# Side-chain preferences of a minibinder against an anti-sigma factor antagonist

The target is an anti-sigma factor antagonist from a Chloroflexota bacterium, and the sequence used may represent a single domain of it.

Target sequence: MVETTQFDKVDVIKASGRIDSHTAPELKEAFDGLLEKKRYSLVIDMSEIDFLSSSGVWVLLETQKRCRRRKRGDLVIASANDNIQKTLDLAGLMHFMKMYEDVDAAVGSF

Starting minibinder, 80 residues: SDEEIEAIALFIQTAFIAKRIYPDDEFAEIAKEKVKKAEKLIANGELFKKVKKSPEYKEFLESLSPEEREAYLEWVKKAQ

The target site is mostly helical. Its hydrophobic surface comprises V57, W58, L61, L90, A91, L93 and F96, with D20, S21 and S53 to S55 forming one polar edge and Q64, K65 and R68 another. Everything said here about binding, structures and outcomes alike, is computed rather than measured.

Each variant is made from, and compared with, the best design so far, called the incumbent. Its edits carry forward only if it becomes the new incumbent.

## The edges of the site

The first variant combines L10->N, F27->T and K34->Q. In the starting binder, L10 touches target S54 and A91, F27 lies against target R68 and F96, and K34 meets target G92 and F96. Predicted affinity is much lower. N10 keeps only target A91, T27 only target F96, and Q34 contacts target H95 and F96. Binder E26 also loses its salt bridge to target R68. Removing two hydrophobic side chains may explain the decline.

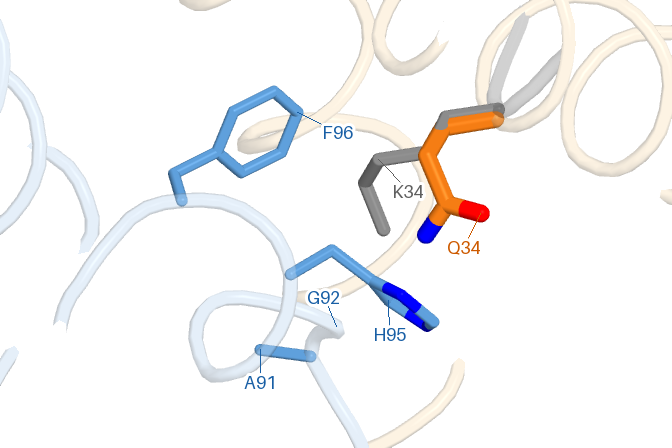
Binder edit K34->Q, with the old side chain in gray, the new one in orange, and target A91, G92, H95 and F96 in blue. These views use one predicted model apiece and draw its polar contacts as dashes; the discussion ignores those that don't recur across predictions.

The edits F16->M, E59->V and L64->N replace a residue grazing target W58, a hydrogen-bond partner of target S21, and a firmer contact with target W58, respectively. The variant has far lower predicted affinity. It cannot be placed reliably on the target, so no contacts are available to explain why.

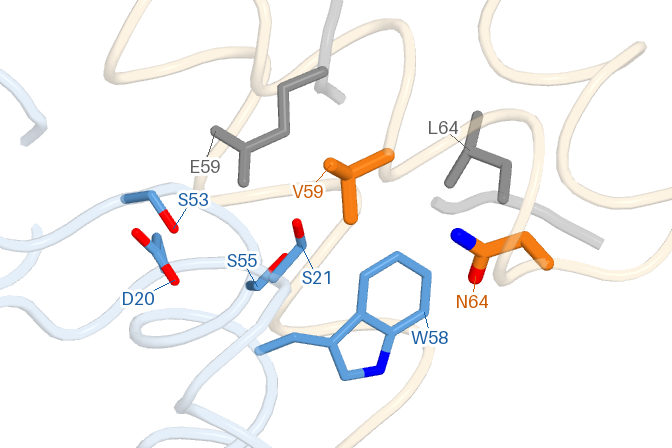
E59->V and L64->N, overlaid on the incumbent's pose, with target D20, S21 and W58.

Next come Y22->Q, K34->M and E68->L. Binder Y22 touches target L61, K65 and F96 and hydrogen-bonds to target Q64 and the L61 backbone; K34 meets target G92 and F96, and E68 rests on target W58. Predicted affinity is essentially unchanged. Q22 makes only a backbone hydrogen bond to target K65, while M34 and L68 preserve their predecessors' contacts, suggesting that those contacts need no charge.

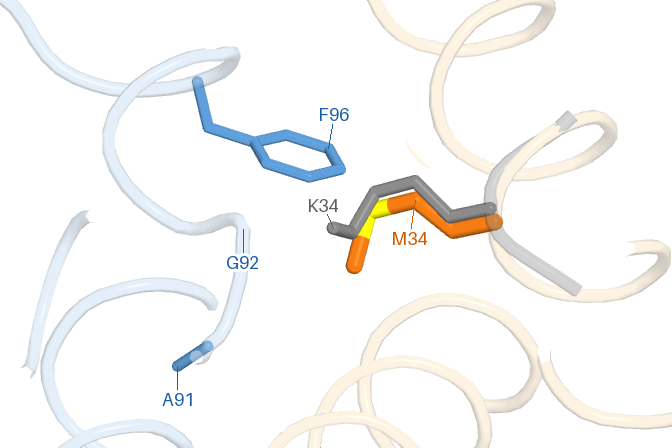
K34->M beside target A91, G92 and F96.

With Q13->S, T14->R and E59->H, the affected contacts are a hydrogen bond to target S54, packing against target V57, and hydrogen bonds to target S21. Predicted affinity is sharply lower, and no dependable binding geometry emerges. A long, charged arginine plausibly fits poorly beside target V57, although its effect is not isolated.

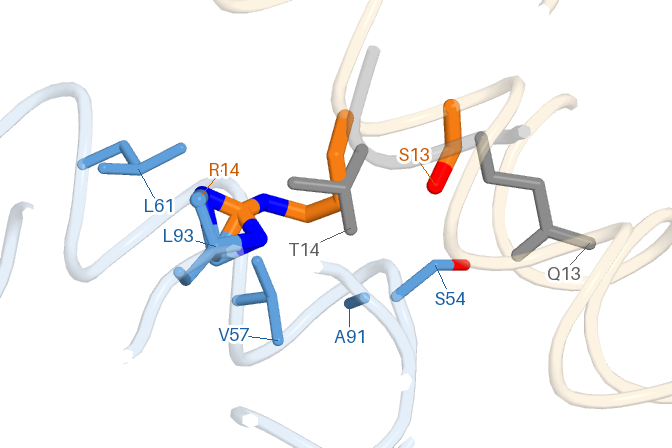
T14->R and Q13->S with target S54, V57, L61 and L93.

Another variant carries D25->M, F27->Q and A31->M. Binder D25 and A31 only brush target K65 and F96, respectively, whereas F27 lies against target R68 and F96. Here predicted affinity is lower. Q27 and M31 both touch target F96, but binder A18 and I30 lose it, and M25 finds no stable partner. The larger residue at 31 may displace existing packing.

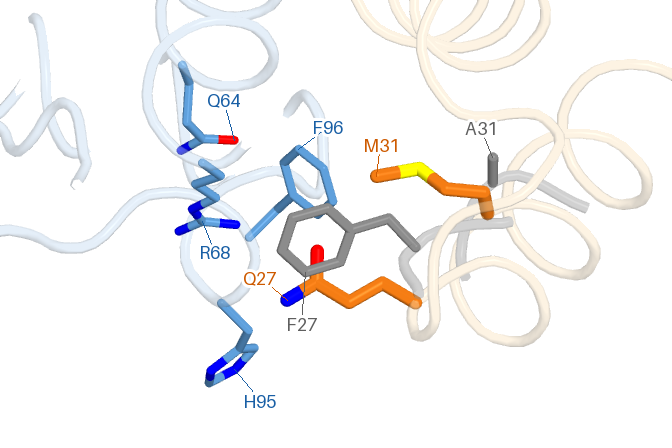
F27->Q and A31->M near target R68, H95 and F96.

## The first binder helix and its neighbours

The single edit L10->F replaces the leucine touching target S54 and A91. Predicted affinity is higher, and the variant becomes the incumbent. F10 reaches target S53, S54, V57, T87, L90 and A91. Its broad ring probably fills the space between two helical stretches of the target more fully than leucine, outweighing lost contacts such as that of binder F11 with target A91.

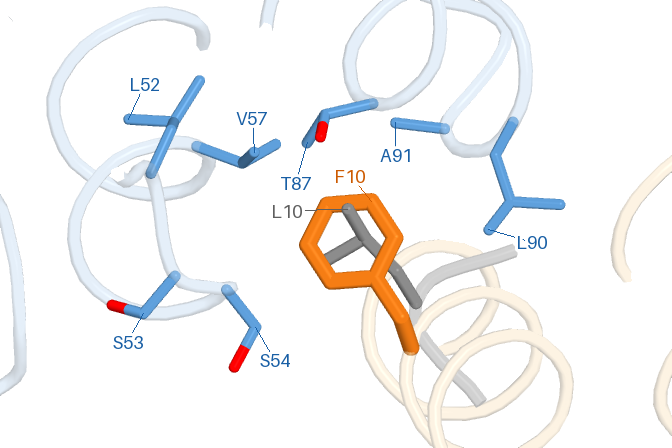
L10->F among target S53, S54, V57, T87, L90 and A91.

On this background, I21->F, Y22->K and K34->R are made together. Binder I21 contacts target L61, E62 and K65, Y22 engages target L61, Q64 and F96, and K34 now hydrogen-bonds to the target backbone at L90 and A91. The result is much lower predicted affinity, with the binder's placement uncertain. Crowding at position 21 or a positive charge near target K65 could contribute.

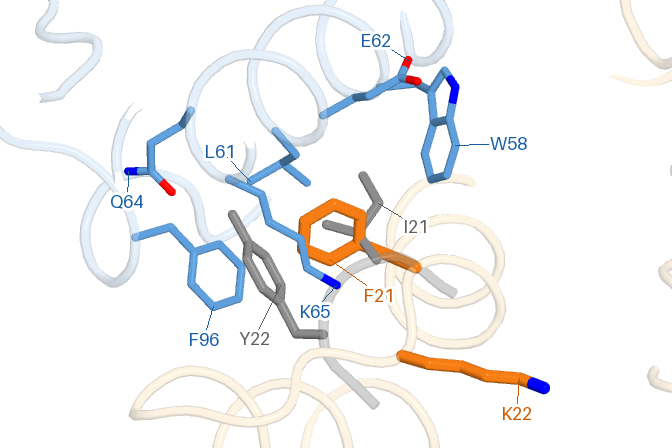
I21->F and Y22->K with target L61, E62, Q64 and K65.

The set A18->L, E59->D and E68->D enlarges the alanine touching target F96 and shortens two acids: E59, bonded to target S21 but near the like-charged target D20, and E68, on target W58. Predicted affinity is higher, so all three edits carry forward. L18 and D68 keep the same partners, while D59 bonds to target S21 without closely approaching target D20. Reduced repulsion and fuller hydrophobic packing are both plausible causes. The gain comes despite loss of the salt bridge between binder E26 and target R68.

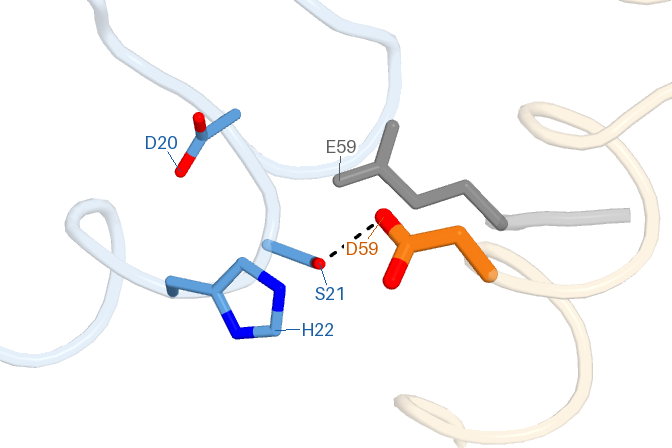
E59->D beside target D20, S21 and H22.

Within the first helix, A7->G, Q13->N and I17->T each shorten a side chain. A7 skims target L90, Q13 hydrogen-bonds to target S54, and I17 touches target S54 and W58. This variant has higher predicted affinity and takes over as incumbent. G7 has no persistent contact, N13 keeps the hydrogen bond, and T17 meets target W58 and L61. Binder F10 and T14 now reach target L93, giving up target L90 and A91, respectively. Smaller side chains may let the helix settle more snugly.

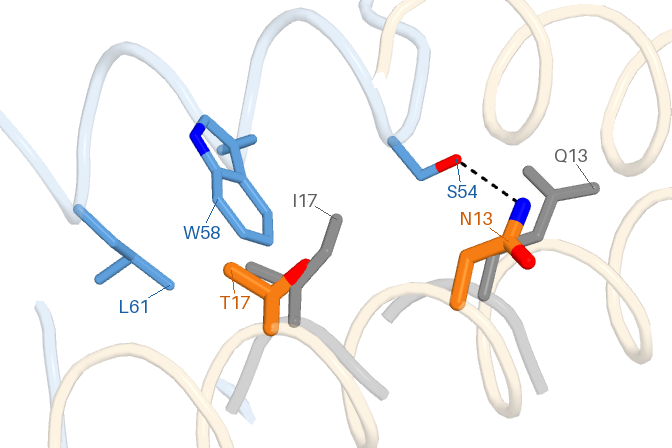
I17->T and Q13->N with target S54, W58 and L61.

## Around the target's serines

The combination F10->V, N13->L and D59->N alters the ring lodged between the target helices, the hydrogen bond to target S54, and an acid now bonded to target S21 and S55. Predicted affinity is far lower. V10 retains only target A91, L13 touches target S54 without bonding, and N59 scarcely reaches its partners. Lost packing at 10 and lost polarity at 13 probably compound each other.

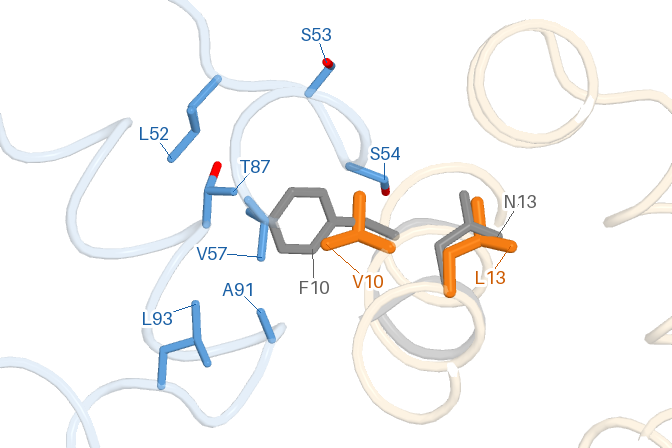
F10->V and N13->L with target S54, V57, T87, A91 and L93.

F60->E, made alone, puts an acid where a ring in the binder's fourth helix covers target S54, S55 and W58. Predicted affinity is lower. E60 hydrogen-bonds to target S54 and the S55 backbone but leaves target W58. The new bonds apparently fail to repay the lost packing and the cost of stripping water from a carboxylate.

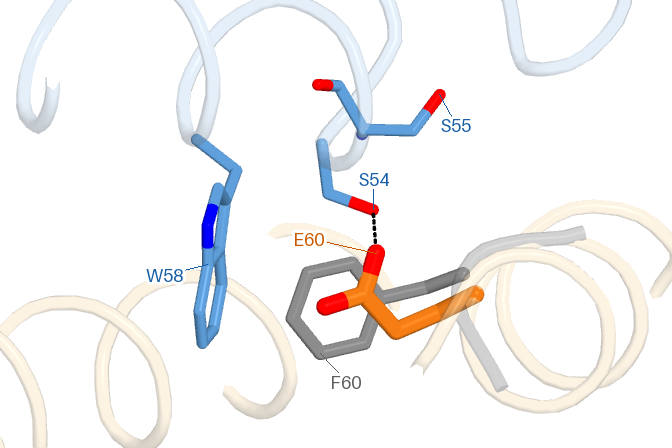
F60->E beside target S54, S55 and W58.

The next variant joins F10->M, T17->I and I21->T. F10 spans its pocket, T17 touches target W58 and L61, and I21 covers those two along with target E62 and K65. Modelled affinity comes out lower. M10 contacts only target S53 and S54, I17 returns to target S54 and W58, and T21 trades its packing for a hydrogen bond to target W58. Reduced hydrophobic coverage is a likely cause.

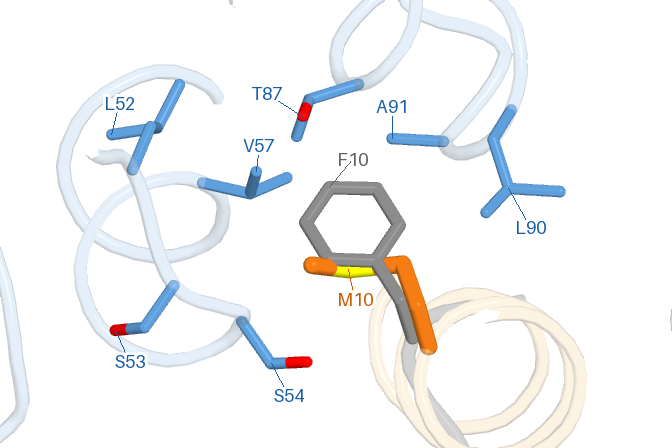
F10->M with target S53, S54, V57, T87 and A91.

F10->L, I30->L and D59->M change the pocket residue, a contact with target H95 and F96, and the bonds to target S21 and S55. Predicted affinity stays about level, and the incumbent remains. L10 touches target S54, T87 and A91, L30 keeps target F96, and M59 makes only glancing contact. Given phenylalanine's earlier advantage, the contacts do not readily explain this, though a new hydrogen bond from binder S63 to target S55 may compensate in part.

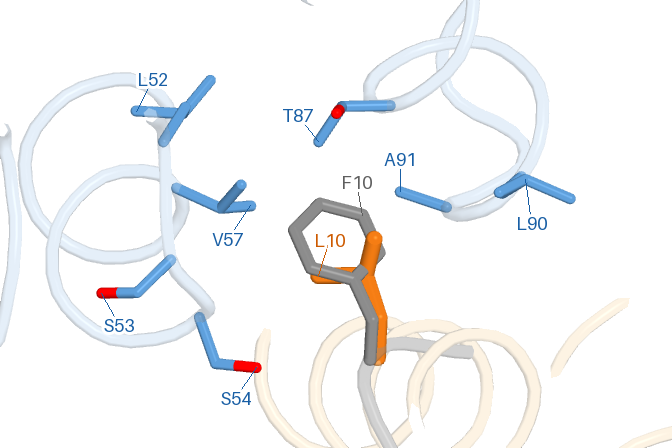
F10->L with target S54, V57, T87 and A91.

In F10->W, F16->Y and L18->D, the pocket residue changes alongside F16, which lies on target W58, and L18, which meets target L93 and F96. Much lower affinity is predicted, and the complex has no well-defined arrangement. Tryptophan may be too large for the pocket, or aspartate unsuited to its hydrophobic neighbours.

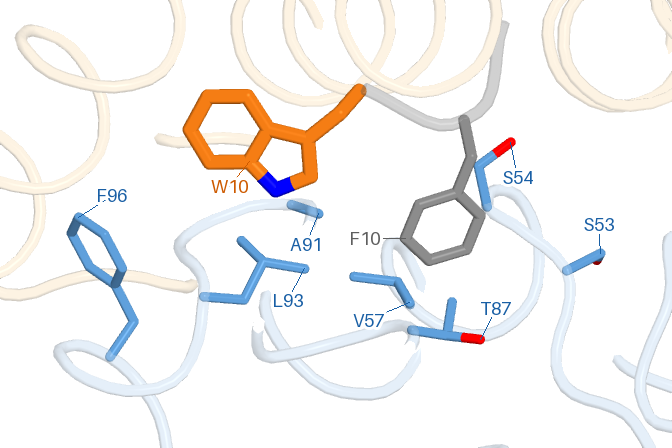
F10->W, overlaid on the incumbent's pose, with target V57, T87, A91 and L93.

F10->L recurs with N13->H and F27->E, which replace the hydrogen-bond partner of target S54 and a ring against target F96. Predicted affinity is lower than the incumbent's. L10 again touches target S54, T87 and A91, H13 keeps the hydrogen bond, and E27 hardly reaches target F96. Thinner packing at both 10 and 27 may be responsible.

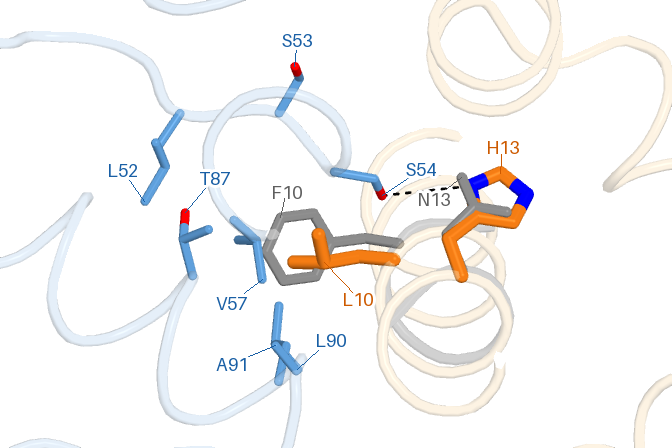
F10->L and N13->H near target S54, V57, T87 and A91.

## The flanking binder helices

D68->L exchanges the acid resting on target W58 for a hydrophobic residue. There is no appreciable change in predicted affinity, and the edit is not kept. L68 makes the same contact, suggesting that this position is fairly indifferent to charge.

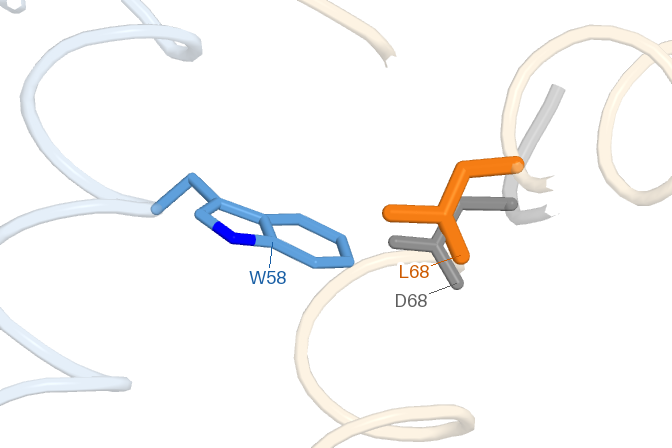
D68->L beside target W58.

N13->R, I30->A and E56->D follow. Binder N13 and E56 both hydrogen-bond to target S54, E56 also touches target S53, and I30 meets target H95 and F96. Predicted affinity is much lower. R13 touches target S54 without bonding, A30 keeps only target F96, and D56 has no lasting contact. Aspartate seems too short to stand in for glutamate here, and the disrupted bonding around target S54 is a plausible cause.

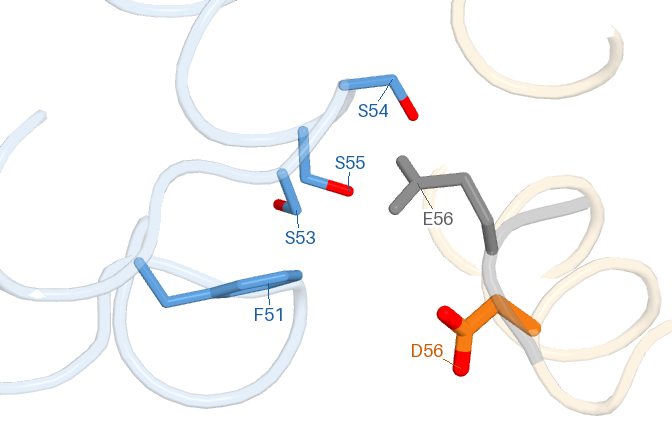
E56->D with target F51, S53, S54 and S55.

The edits F27->R, I30->L and L64->M act on contacts with target F96, target H95 and F96, and target W58, respectively. Predicted affinity is comparable, leaving the incumbent in place. R27 lies against target F96 and bonds to the target backbone at H95 and F96, perhaps offsetting repulsion from target R68. L30 keeps target H95 and M64 keeps target W58, while binder D59 loses its hydrogen bonds.

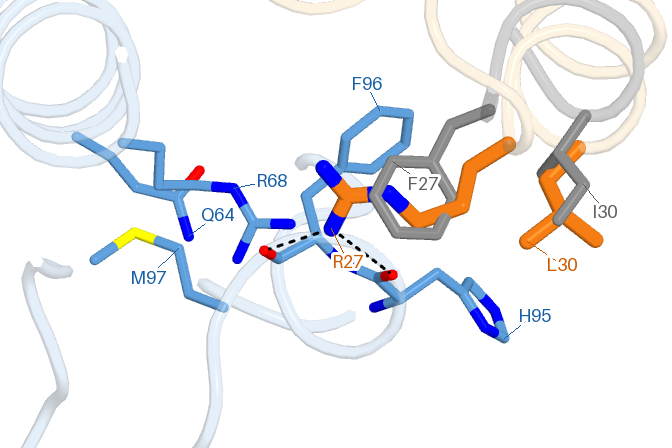
F27->R and I30->L near target R68, H95 and F96.

F11->L, N13->Y and E56->H replace a contact with target A91 and both hydrogen-bond partners of target S54. Computed affinity is far lower, and the binding mode is unresolved. Bulky rings may be unable to reproduce the polar contacts around that serine.

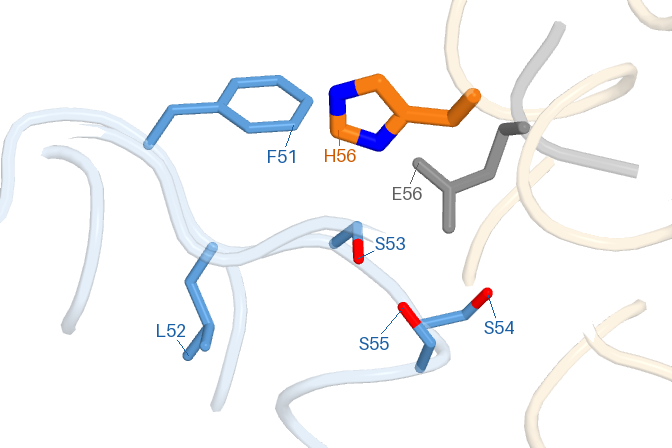
E56->H with target F51, S53, S54 and S55.

## The interface as a whole

The best design carries A7->G, L10->F, Q13->N, I17->T, A18->L, E59->D and E68->D. Its interface is confidently modelled, and its predicted affinity is much higher than that of the starting design.

Final sequence: SDEEIEGIAFFINTAFTLKRIYPDDEFAEIAKEKVKKAEKLIANGELFKKVKKSPEYKDFLESLSPEDREAYLEWVKKAQ

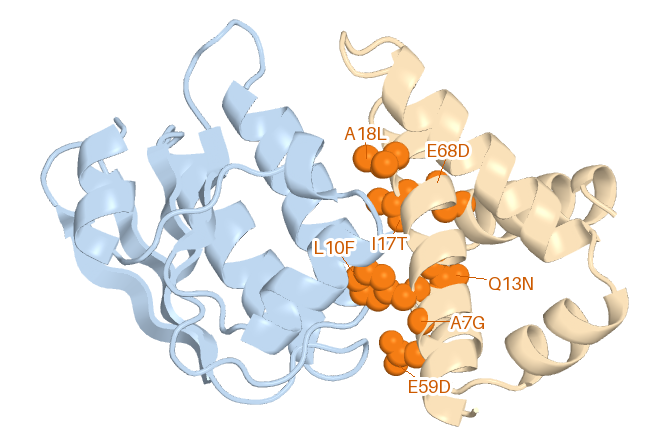
The final complex, with the target in pale blue, the binder in pale orange, and side chains that differ from the start as orange spheres.

The predictions favor a first helix that fits closely against the target's hydrophobic surface. Phenylalanine at binder position 10 is the only gain traced to a single edit. Leucine there is tolerated in one combination, whereas valine, methionine, asparagine and tryptophan appear only in variants with lower predicted affinity. Binder T14, T17, L18 and I21 extend the packing across target V57, W58, L61, L93 and F96.

Around target S54, the predictions favor a compact amide at binder position 13, the reach of glutamate at 56, and an aromatic ring over an acid at 60. The periphery looks more permissive: binder 68 accepts an acid or leucine, 59 can forgo its hydrogen bonds, and 27 accommodates phenylalanine or arginine against target F96.

The changes to avoid, inferred mostly from combined edits, are charges at binder positions 14 and 18, bulky residues at 13, a shortened acid at 56, and the exchange of hydrophobic packing for hydrogen bonds at 21 or 60.